Fitting an antibody to a charged patch on a bacterial acetyltransferase

How do you grip a surface where glutamates, an aspartate and an arginine lie among small nonpolar side chains and exposed backbone? Burying a polar group costs it its water, so a binder has to offer something in return while still fitting the shape of the surface. That is the problem posed by this site on an acetyltransferase from Bacillales.

Target sequence: MFAVLKGALVFSVKTSSAGRLSRIAGKLSVKNKGELIIGRNVSFQGKPFPSSVSVEKGARLTIGDNVFFNYGLDIGCTHSITIGSNTIIGPMVNVIDSNFHPVDVEDRSRSKTIVIEENVWIGRGAVILPGVTVGAGSVVAAGSIVTRDIPPSVLAGGTPAKVIREIKVPGEWIRRYN

Starting antibody Fv: VH: QVQLQESGPGLVAPSQSLSITCTVSGFEDDDPSVNWVRQPPGKGLEWLGMILTEEFIYYNSALKSRLSISKDNSKSQVFLKMNSLHTDDTARYYCARAERFVPDYWGQGTTLTVSS VL: DIVLTQSPASLSASVGETVTITCRASGNIGNRLAWYQQKQGKSPQLLVYYATNLADGVPSRFSGSGSGTQYSLKINSLQPEDFGSYYCQHYYKRSTTFGGGTKLEIK

Here is the predicted structure of the unmutated complex.
């Protein structure tokens, strides 16, 4: 109840568009200078550690329906990030479509756009690097650093993440957070 | 920067096999992901397949029984093999970088003619 | 398998006009749609991916739109270099196909 009310108040001011029943539990910092679109029933956890979402001028962050973000989330959108419906983001996950603190000024693959497709599960502490697409229905293991595209319906993990095996997921199956 | 170049036999008899090599450069890593696409003369584009890793290869379902895609990362090469060629396989064959699963940078293509 | 129906098959237009090309999928592809331009005698070039995202270096007069089964490519204020053939492509799940193409000719 209170989480939904908090979500409604924050998102009415901070987003370009937000669907109903989106909610915030704990602390979420939203800094939106661009376009932020949030679907229905999107949950942000911000305890015990705060979550942060930033959208820079000219950037677009689009979040589908029924997405869950656990605590300690860091989304830094400077170009374009899409997060598909029914995706579950574990604690302390980092999704940043640019290297704010580059080791090499001329990083490869500078499109920067990130697409996390529907029904994805991103494990605790994973980092999604600029330019990556995570295919629908895939699982990214905890602590992974995703440097390349992840095919749909696979388990991937490691630093850097590699495909471990395929996952058999029926077409109608939808991930849920309890 | 990103470059792909196809090389193939040019002319092949029916029922024989095709092997085309895609040599890549300018990719950030040494495990390139590549689409294969063909275009018959005067016709549209037909996707043949995509190799993401040596273990994850996707094929056009209508052609799967005749296709094999592989790569040799030490030589920065990706290979397309096709068996049991027909005259309908006459086309320009392209390799293209697979970025976000789609072909974004294309080679100039190599023409295959299947004729007696 | 998902079939893409691209229309129109051909189109004549003048420089400065705005045109729209459509692509209809036989099933929901969840925005896994790309658009390509192919000039006569040249290799195709990616214009749009994920239905609406412009590829690097593509002029802003190009835009993609749509969702579900219905998608469009819009070209505002046509330039001489925009004439050629246009293809849509889906990449839903582990398969992909191209549409039949649209030839855009100078009037």
């Amino acid at each position: 109840m209170f989480a939904v009310l908090k979500g409604a108040l924050v998102f009415s001011v901070k987003t370009s568009s937000a669907g109903r029943l989106s909610r915030i539990a704990g602390k979420l910092s939203v800094k939106n200078k661009g376009e932020l679109i949030i679907g229905r029933n999107v949950s942000f956890q911000g305890k015990p550690f705060p979550s942060s979402v930033s959208v820079e001028k000219g950037a677009r962050l689009t979040i589908g329906d029924n997405v869950f973000f656990n605590y300690g989330l860091d989304i830094g959108c400077t170009h374009s990030i899409t997060i598909g419906s029914n995706t579950i983001i574990g604690p302390m996950v980092n999704v940043i479509d640019s290297n704010f603190h580059p080791v090499d000024v001329e990083d490869r693959s500078r499109s920067k756009t990130i697409v996390i497709e529907e029904n994805v599960w991103i494990g605790r502490g994973a980092v999604i690097l600029p330019g990556v697409t995570v295919g629908a229905g895939s699982v990214v293991a905890a602590g992974s650093i995703v440097t390349r595209d992840i095919p749909p319906s696979v388990l991937a993990g490691g630093t850097p993440a590699k495909v471990i095996r395929e996952i058999k997921v029926p077409g109608e199956w939808i991930r849920r957070y309890n | 920067q990103v470059q792909l170049q196809e090389s193939g036999p040019g002319l092949v008899a029916p029922s024989q096999s095709l092997s085309i090599t895609c040599t890549v450069s300018g990719f950030e890593d040494d495990d390139p992901s590549v689409n294969w696409v063909r275009q018959p003369p005067g016709k549209g584009l037909e996707w043949l397949g995509m190799i993401l890793t040596e273990e994850f290869i996707y094929y056009n379902s209508a052609l799967k029984s005749r296709l094999s895609i592989s790569k040799d990362n030490s030589k920065s090469q990706v290979f397309l093999k096709m068996n049991s060629l027909h005259t309908d396989d006459t086309a320009r064959y392209y390799c293209a970088r697979a970025e976000r699963f789609v072909p974004d940078y294309w080679g100039q293509g190599t023409t295959l003619t299947v004729s007696s | 398998d998902i079939v893409l129906t691209q229309s129109p098959a051909s189109l004549s237009a003048s420089v400065g006009e705005t045109v729209t090309i459509t692509c209809r999928a036989s099933g929901n592809i969840g925005n896994r749609l790309a658009w390509y331009q192919q000039k006569q005698g040249k290799s195709p070039q990616l214009l749009v991916y994920y239905a609406t995202n412009l590829a690097d270096g593509v002029p802003s007069r190009f835009s993609g739109s749509g969702s579900g089964t219905q998608y469009s490519l819009k070209i505002n204020s046509l330039q001489p270099e925009d004439f050629g053939s246009y293809y849509c492509q889906h990449y839903y799940k582990r398969s992909t196909t191209f549409g039949g193409g649209t030839k855009l000719e100078i009037k």

All structures and outcomes here are computed predictions, with no experimental check. Antibody residues are tagged VH or VL and numbered sequentially along each chain, and untagged residues belong to the target. Each mutant is built on, and compared with, the best design so far, called the current lead.

What happens with VH D29L? In CDR-H1, VH Asp29 rests against Arg148 and forms a salt bridge with it. The edit is predicted to be harmful. Leucine finds no stable contact, and VH Asp31 and VH Ser33 lose their hydrogen bonds to Arg148, although VH Asp31 gains a salt bridge to Lys162. Removing the charge probably loosens the loop's hold on the arginine.

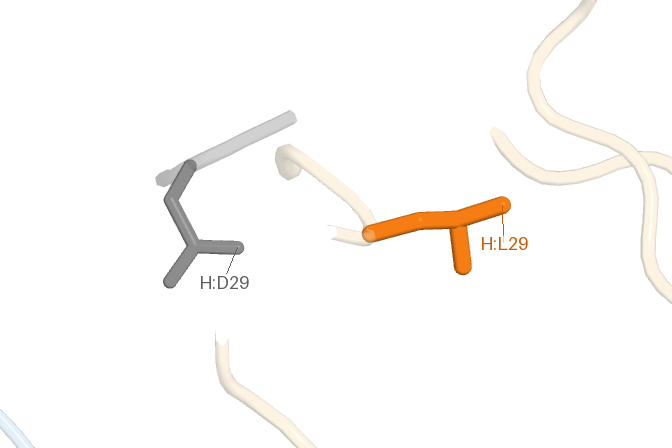
VH D29L with the old binder laid onto the new pose, the old side chain gray and the new one orange; target residues, blue in these close-ups, are too distant to appear. These views use one predicted model apiece and draw its polar contacts as dashes; some don't hold up in repeat predictions, and the text doesn't count them.

How does VL R94Y fare? VL Arg94, in CDR-L3, hydrogen bonds to the backbone of Pro152 and Ser153 and pairs with Glu166. The change is predicted to be neutral, so the starting design remains the current lead. Tyrosine lies against Pro152, and VH Phe56 picks up contact with Val154. The added packing may offset the lost polar bonds.

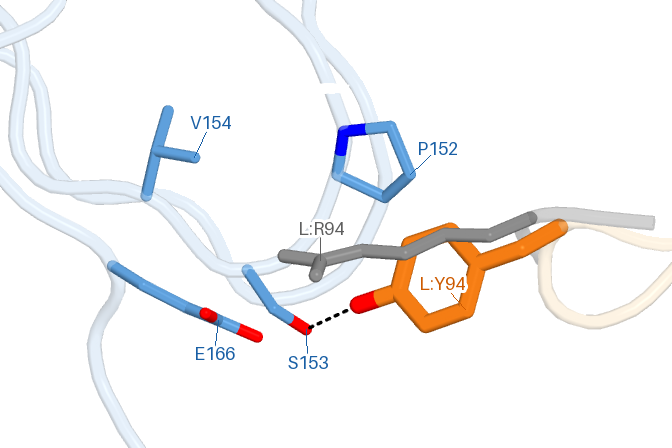
VL R94Y beside Pro152, Ser153, Val154 and Glu166.

What about VH P32W, R100H and F101L together? VH Pro32 only grazes Arg148. In CDR-H3, VH Arg100 makes a backbone hydrogen bond to Asp149, and VH Phe101 covers Thr133, Gly135, Asp149, Ile150 and Pro151. This mutant scores above the current lead and replaces it. The histidine keeps the backbone bond, the leucine touches just Thr133 and Asp149, and the tryptophan has no consistent partner. VH Tyr58 gains a hydrogen bond to Glu166, while CDR-H1 loses some of its contact with Arg148. A smaller CDR-H3 may let the antibody settle differently, but no single edit can take the credit.

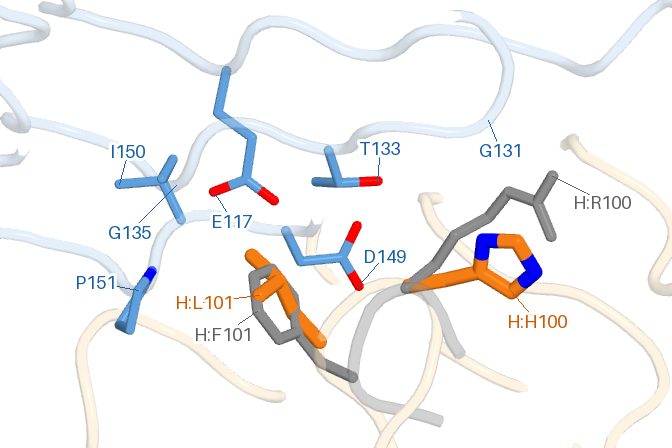
VH F101L and R100H near Gly131, Thr133, Gly135, Asp149, Ile150 and Pro151.

What does VH Y58L do? It replaces the CDR-H2 tyrosine that now hydrogen bonds to Glu166. The prediction is strongly deleterious, and the antibody can no longer be placed with confidence. Leucine is shorter and has no hydroxyl to offer a carboxylate, which may explain the loss.

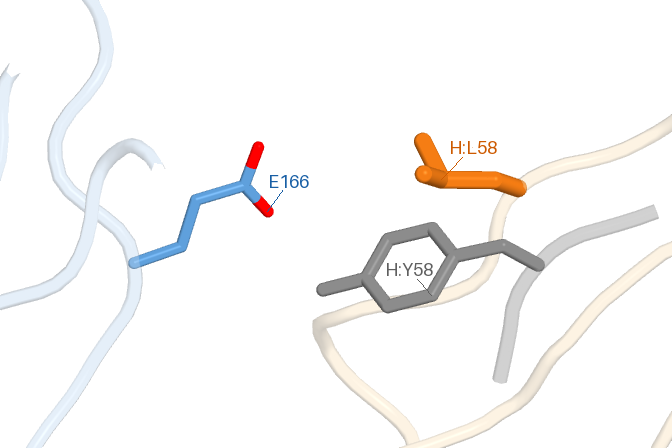
VH Y58L with Glu166.

How does the current lead respond to VL R94L? Here VL Arg94 packs and pairs with Glu166 while bonding to the backbone of Pro152 and Ser153. The mutant scores far below the current lead. Leucine keeps only a contact with Pro152. Since tyrosine touched the same proline without penalty in the starting design, that contact alone seems insufficient, and a polar tip or longer reach may matter.

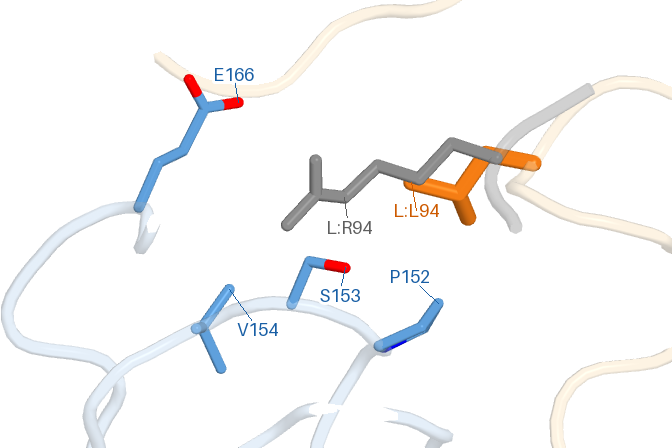
VL R94L beside Pro152, Ser153, Val154 and Glu166.

And VL R94A, which trims the same arginine to a methyl group, far short of Pro152, Ser153 and Glu166? It is predicted to be harmful, though less so than leucine. Alanine makes no lasting contact. New hydrogen bonds from VL Tyr50 to the Glu118 backbone and from VL Asn53 to Thr82 may soften the loss.

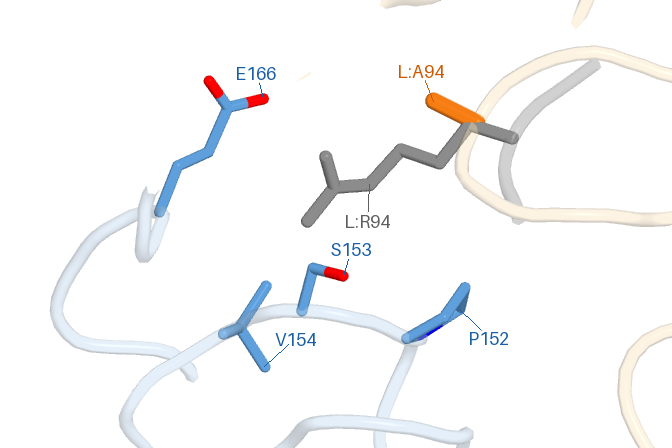
VL R94A beside Pro152, Ser153, Val154 and Glu166.

What comes of combining VH H100F with VL Y50G and R94G? VH His100 makes the backbone bond to Asp149, VL Tyr50 in CDR-L2 lies across Thr82, Val115 and Glu117, and VL Arg94 ties Glu166 to the Pro152 and Ser153 backbone. The combination is predicted to be very harmful and yields no reliable binding pose. Two glycines strip away contacting side chains and may make the loops floppier, but the three effects cannot be separated.

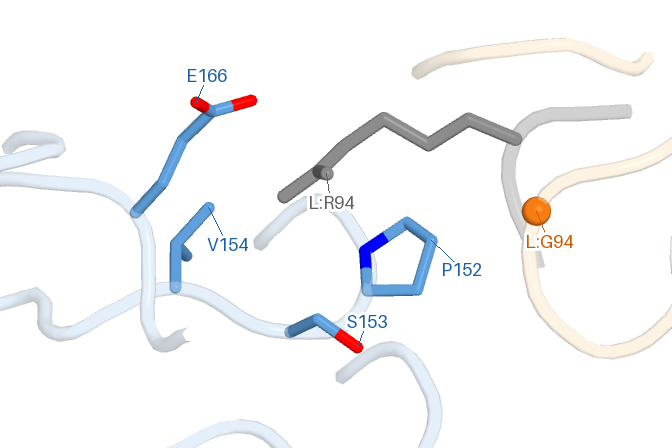
VL R94G, laid onto the earlier pose, with Pro152, Ser153, Val154 and Glu166.

Where do VH E28S, VH Y58R and VL R94Y take the design? VH Glu28 just brushes Arg148, while VH Tyr58 and VL Arg94 both engage Glu166, the arginine also binding nearby backbone. The result scores far below the current lead, with the antibody's placement uncertain. Swapping tyrosine and arginine preserves the chemical groups available to Glu166 but probably not their geometry. The serine's share is unknown.

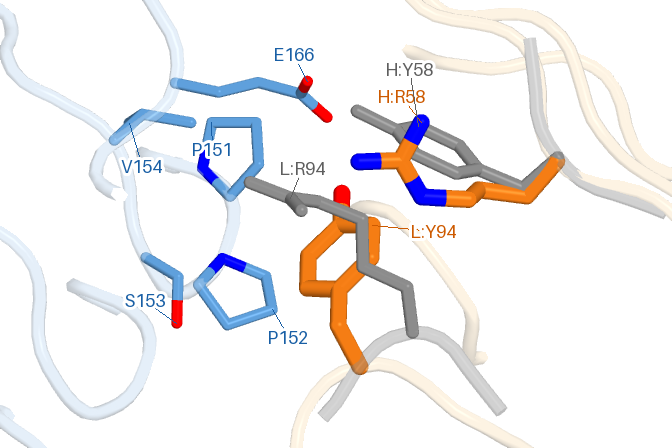
VL R94Y and VH Y58R, laid onto the earlier pose, near Pro151, Pro152, Ser153, Val154 and Glu166.

What of VL R94I, a branched side chain in place of the arginine that spans Pro152, Ser153 and Glu166? This is predicted to be severely deleterious, and no dependable pose emerges. Like leucine, isoleucine brings bulk without a hydrogen bond donor, which seems a poor match for backbone carbonyls and a carboxylate.

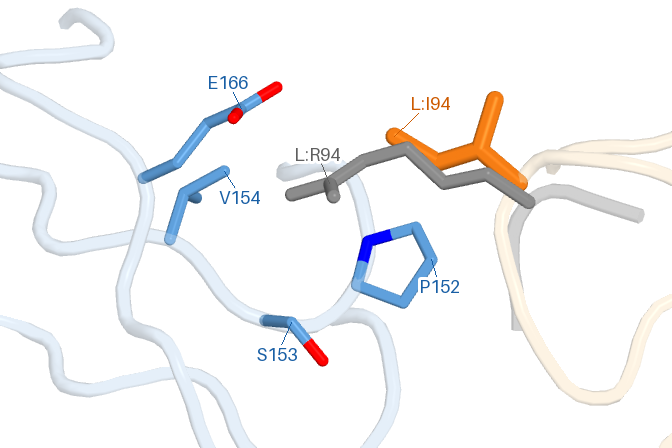
VL R94I beside Pro152, Ser153, Val154 and Glu166.

Does the conservative edit VL R32K make a difference? VL Arg32, in CDR-L1, packs against Glu117 and Glu118 and forms salt bridges with both. The swap is predicted to be beneficial, and this mutant becomes the current lead. Lysine keeps both salt bridges but packs only on Glu117. Its compact charged tip may suit the acidic pair, though the contacts do not really explain the gain.

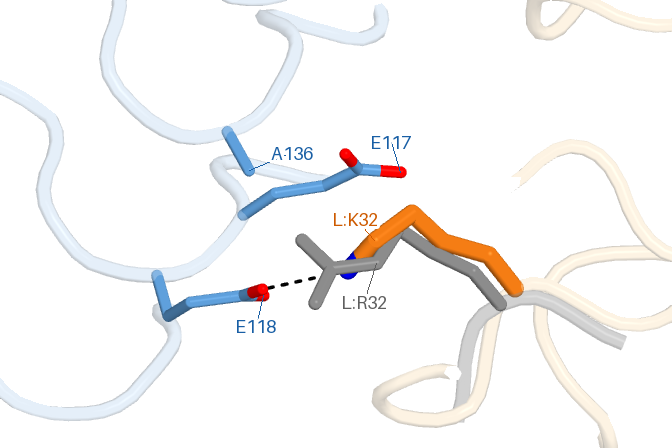
VL R32K with Glu117, Glu118 and Ala136.

What is the effect of VH L101Y? VH Leu101 sits against Thr133 and Asp149 and hydrogen bonds to Asp149 through its backbone. Tyrosine scores far below it, leaving no trustworthy pose. Phenylalanine fitted here in the starting design, so a ring is not ruled out. The extra hydroxyl, or the changed surroundings, may be the trouble.

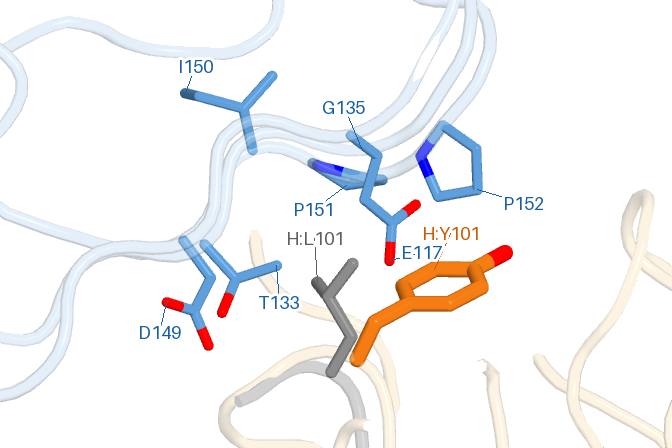
VH L101Y near Glu117, Thr133, Gly135, Asp149, Ile150 and Pro151.

How do three aromatic edits, VH D29W, VL N53Y and VL R94Y, play out? VH Asp29 pairs with Arg148, and VL Asn53 lightly touches Ser80, Thr113 and Val115. VL Arg94 holds Glu166 and the Pro152 and Ser153 backbone. The set is predicted to be highly deleterious, and the binding mode becomes uncertain. Two salt bridges are traded for bulk at once. That fits the earlier cost of replacing VH Asp29, but does not identify a culprit.

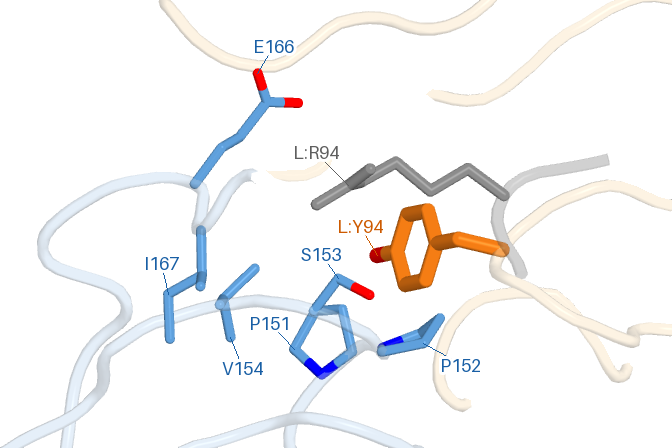
VL R94Y, laid onto the earlier pose, near Pro151, Pro152, Ser153, Glu166 and Ile167.

What follows from VH E99H? In CDR-H3, VH Glu99 sits close to Asp149, another negative charge. The edit is predicted to be helpful and is carried forward in the current lead. The histidine hydrogen bonds to the Gly131 backbone. Its neighbor VH His100 now meets Gly131 and Val132 and bonds to Thr133, while VL Tyr50 loses touch with Thr82. Relieving the repulsion probably lets the loop lie closer to the target.

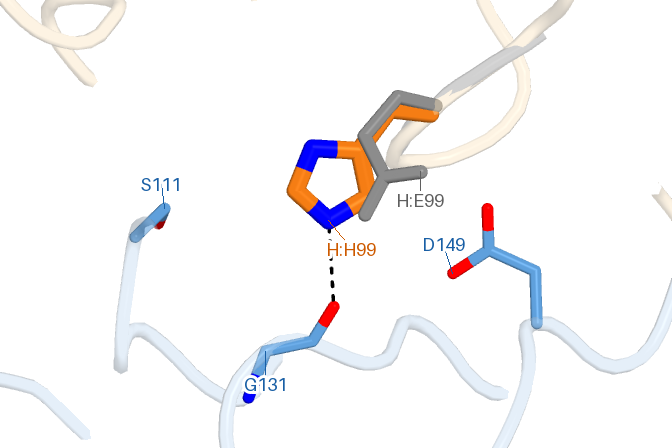
VH E99H with Ser111, Gly131 and Asp149.

What happens when VH L52F joins VL G30N and R94Y? VH Leu52 rests on Pro151, VL Gly30 scarcely reaches Glu118, and VL Arg94 contacts Pro152, Ser153 and Glu166. Together they are predicted to be neutral and are not kept. Phenylalanine stays on Pro151, asparagine packs and hydrogen bonds with Glu118, and tyrosine packs on Pro152 and bonds to its backbone. These contacts may make up for the lost salt bridge to Glu166.

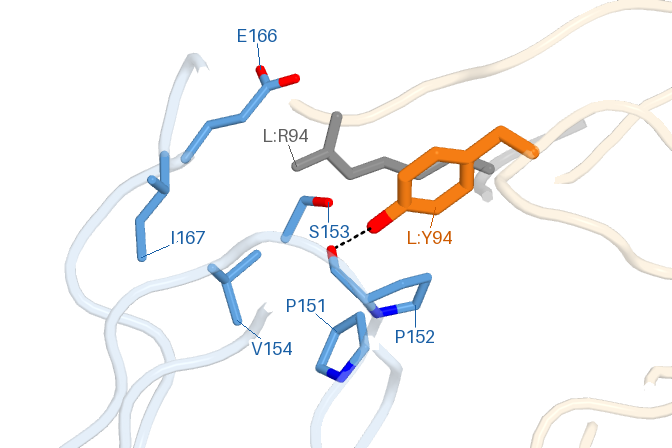
VL R94Y near Pro151, Pro152, Ser153, Glu166 and Ile167.

What does VH L52F do alone, replacing the CDR-H2 leucine on Pro151? The mutant scores about level with the current lead, which stays. Phenylalanine touches the same proline and gains no new partner, so either nonpolar side chain seems adequate.

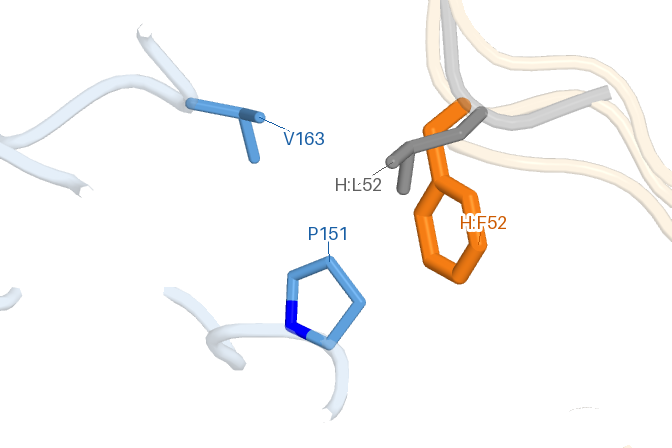
VH L52F with Pro151 and Val163.

How is VL D56H received? VL Asp56, in CDR-L2, touches Ser111 and hydrogen bonds to its backbone. Histidine is predicted to be harmless but no better, and is not adopted. It bonds to the Arg108 backbone instead and lies along Ser109, Arg110 and Ser111. This stretch appears to accept more than one polar partner.

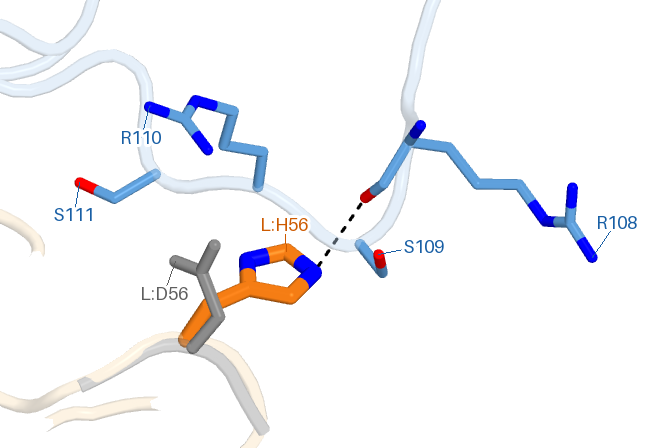
VL D56H beside Arg108, Ser109, Arg110 and Ser111.

What about VH F56N? VH Phe56, in CDR-H2, spreads over Val163, Arg165 and Glu166. The predicted effect is neutral, and the current lead stands. Asparagine gives up that packing for a hydrogen bond to Glu166, and the salt bridge between VH Asp29 and Arg148 also disappears. The new bond may roughly balance these losses.

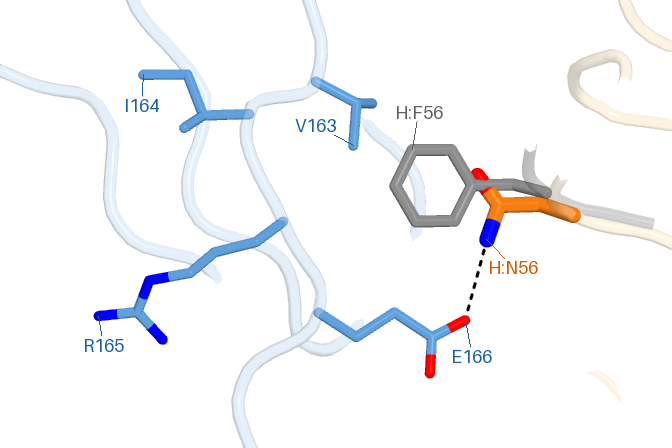
VH F56N beside Val163, Ile164, Arg165 and Glu166.

The best design overall carries VH P32W, E99H, R100H and F101L, plus VL R32K. It scores far above the starting antibody, and its interface is predicted with confidence. In this complex VH Trp32 packs against Arg148.

Final sequence: VH: QVQLQESGPGLVAPSQSLSITCTVSGFEDDDWSVNWVRQPPGKGLEWLGMILTEEFIYYNSALKSRLSISKDNSKSQVFLKMNSLHTDDTARYYCARAHHLVPDYWGQGTTLTVSS VL: DIVLTQSPASLSASVGETVTITCRASGNIGNKLAWYQQKQGKSPQLLVYYATNLADGVPSRFSGSGSGTQYSLKINSLQPEDFGSYYCQHYYKRSTTFGGGTKLEIK

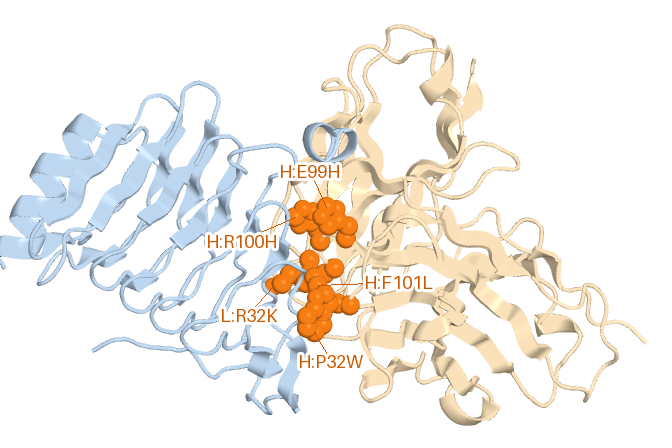
The final complex, with the target pale blue, the antibody pale orange and the changed side chains as orange spheres.

So what does this target want? The predictions favor complementary charges spread around the site: aspartate at VH 29 for Arg148, lysine at VL 32 for Glu117 and Glu118, and arginine at VL 94 for Glu166 and the Pro152 and Ser153 backbone. Tyrosine can stand in at VL 94 in some settings, and VH 58 favors a tyrosine to bond with Glu166.

Between these points, the predictions favor a CDR-H3 with histidines at VH 99 and 100 and leucine at VH 101, fitted against Gly131, Val132, Thr133 and Asp149. VL Tyr50 supplies packing on Val115 and Glu117. There is more freedom at VH 52, which takes leucine or phenylalanine, and at VH 56 and VL 56. The choices predicted to do harm are an acid at VH 99 beside Asp149, tyrosine at VH 101, and aliphatic side chains in place of the polar groups at VH 29, VH 58 and VL 94.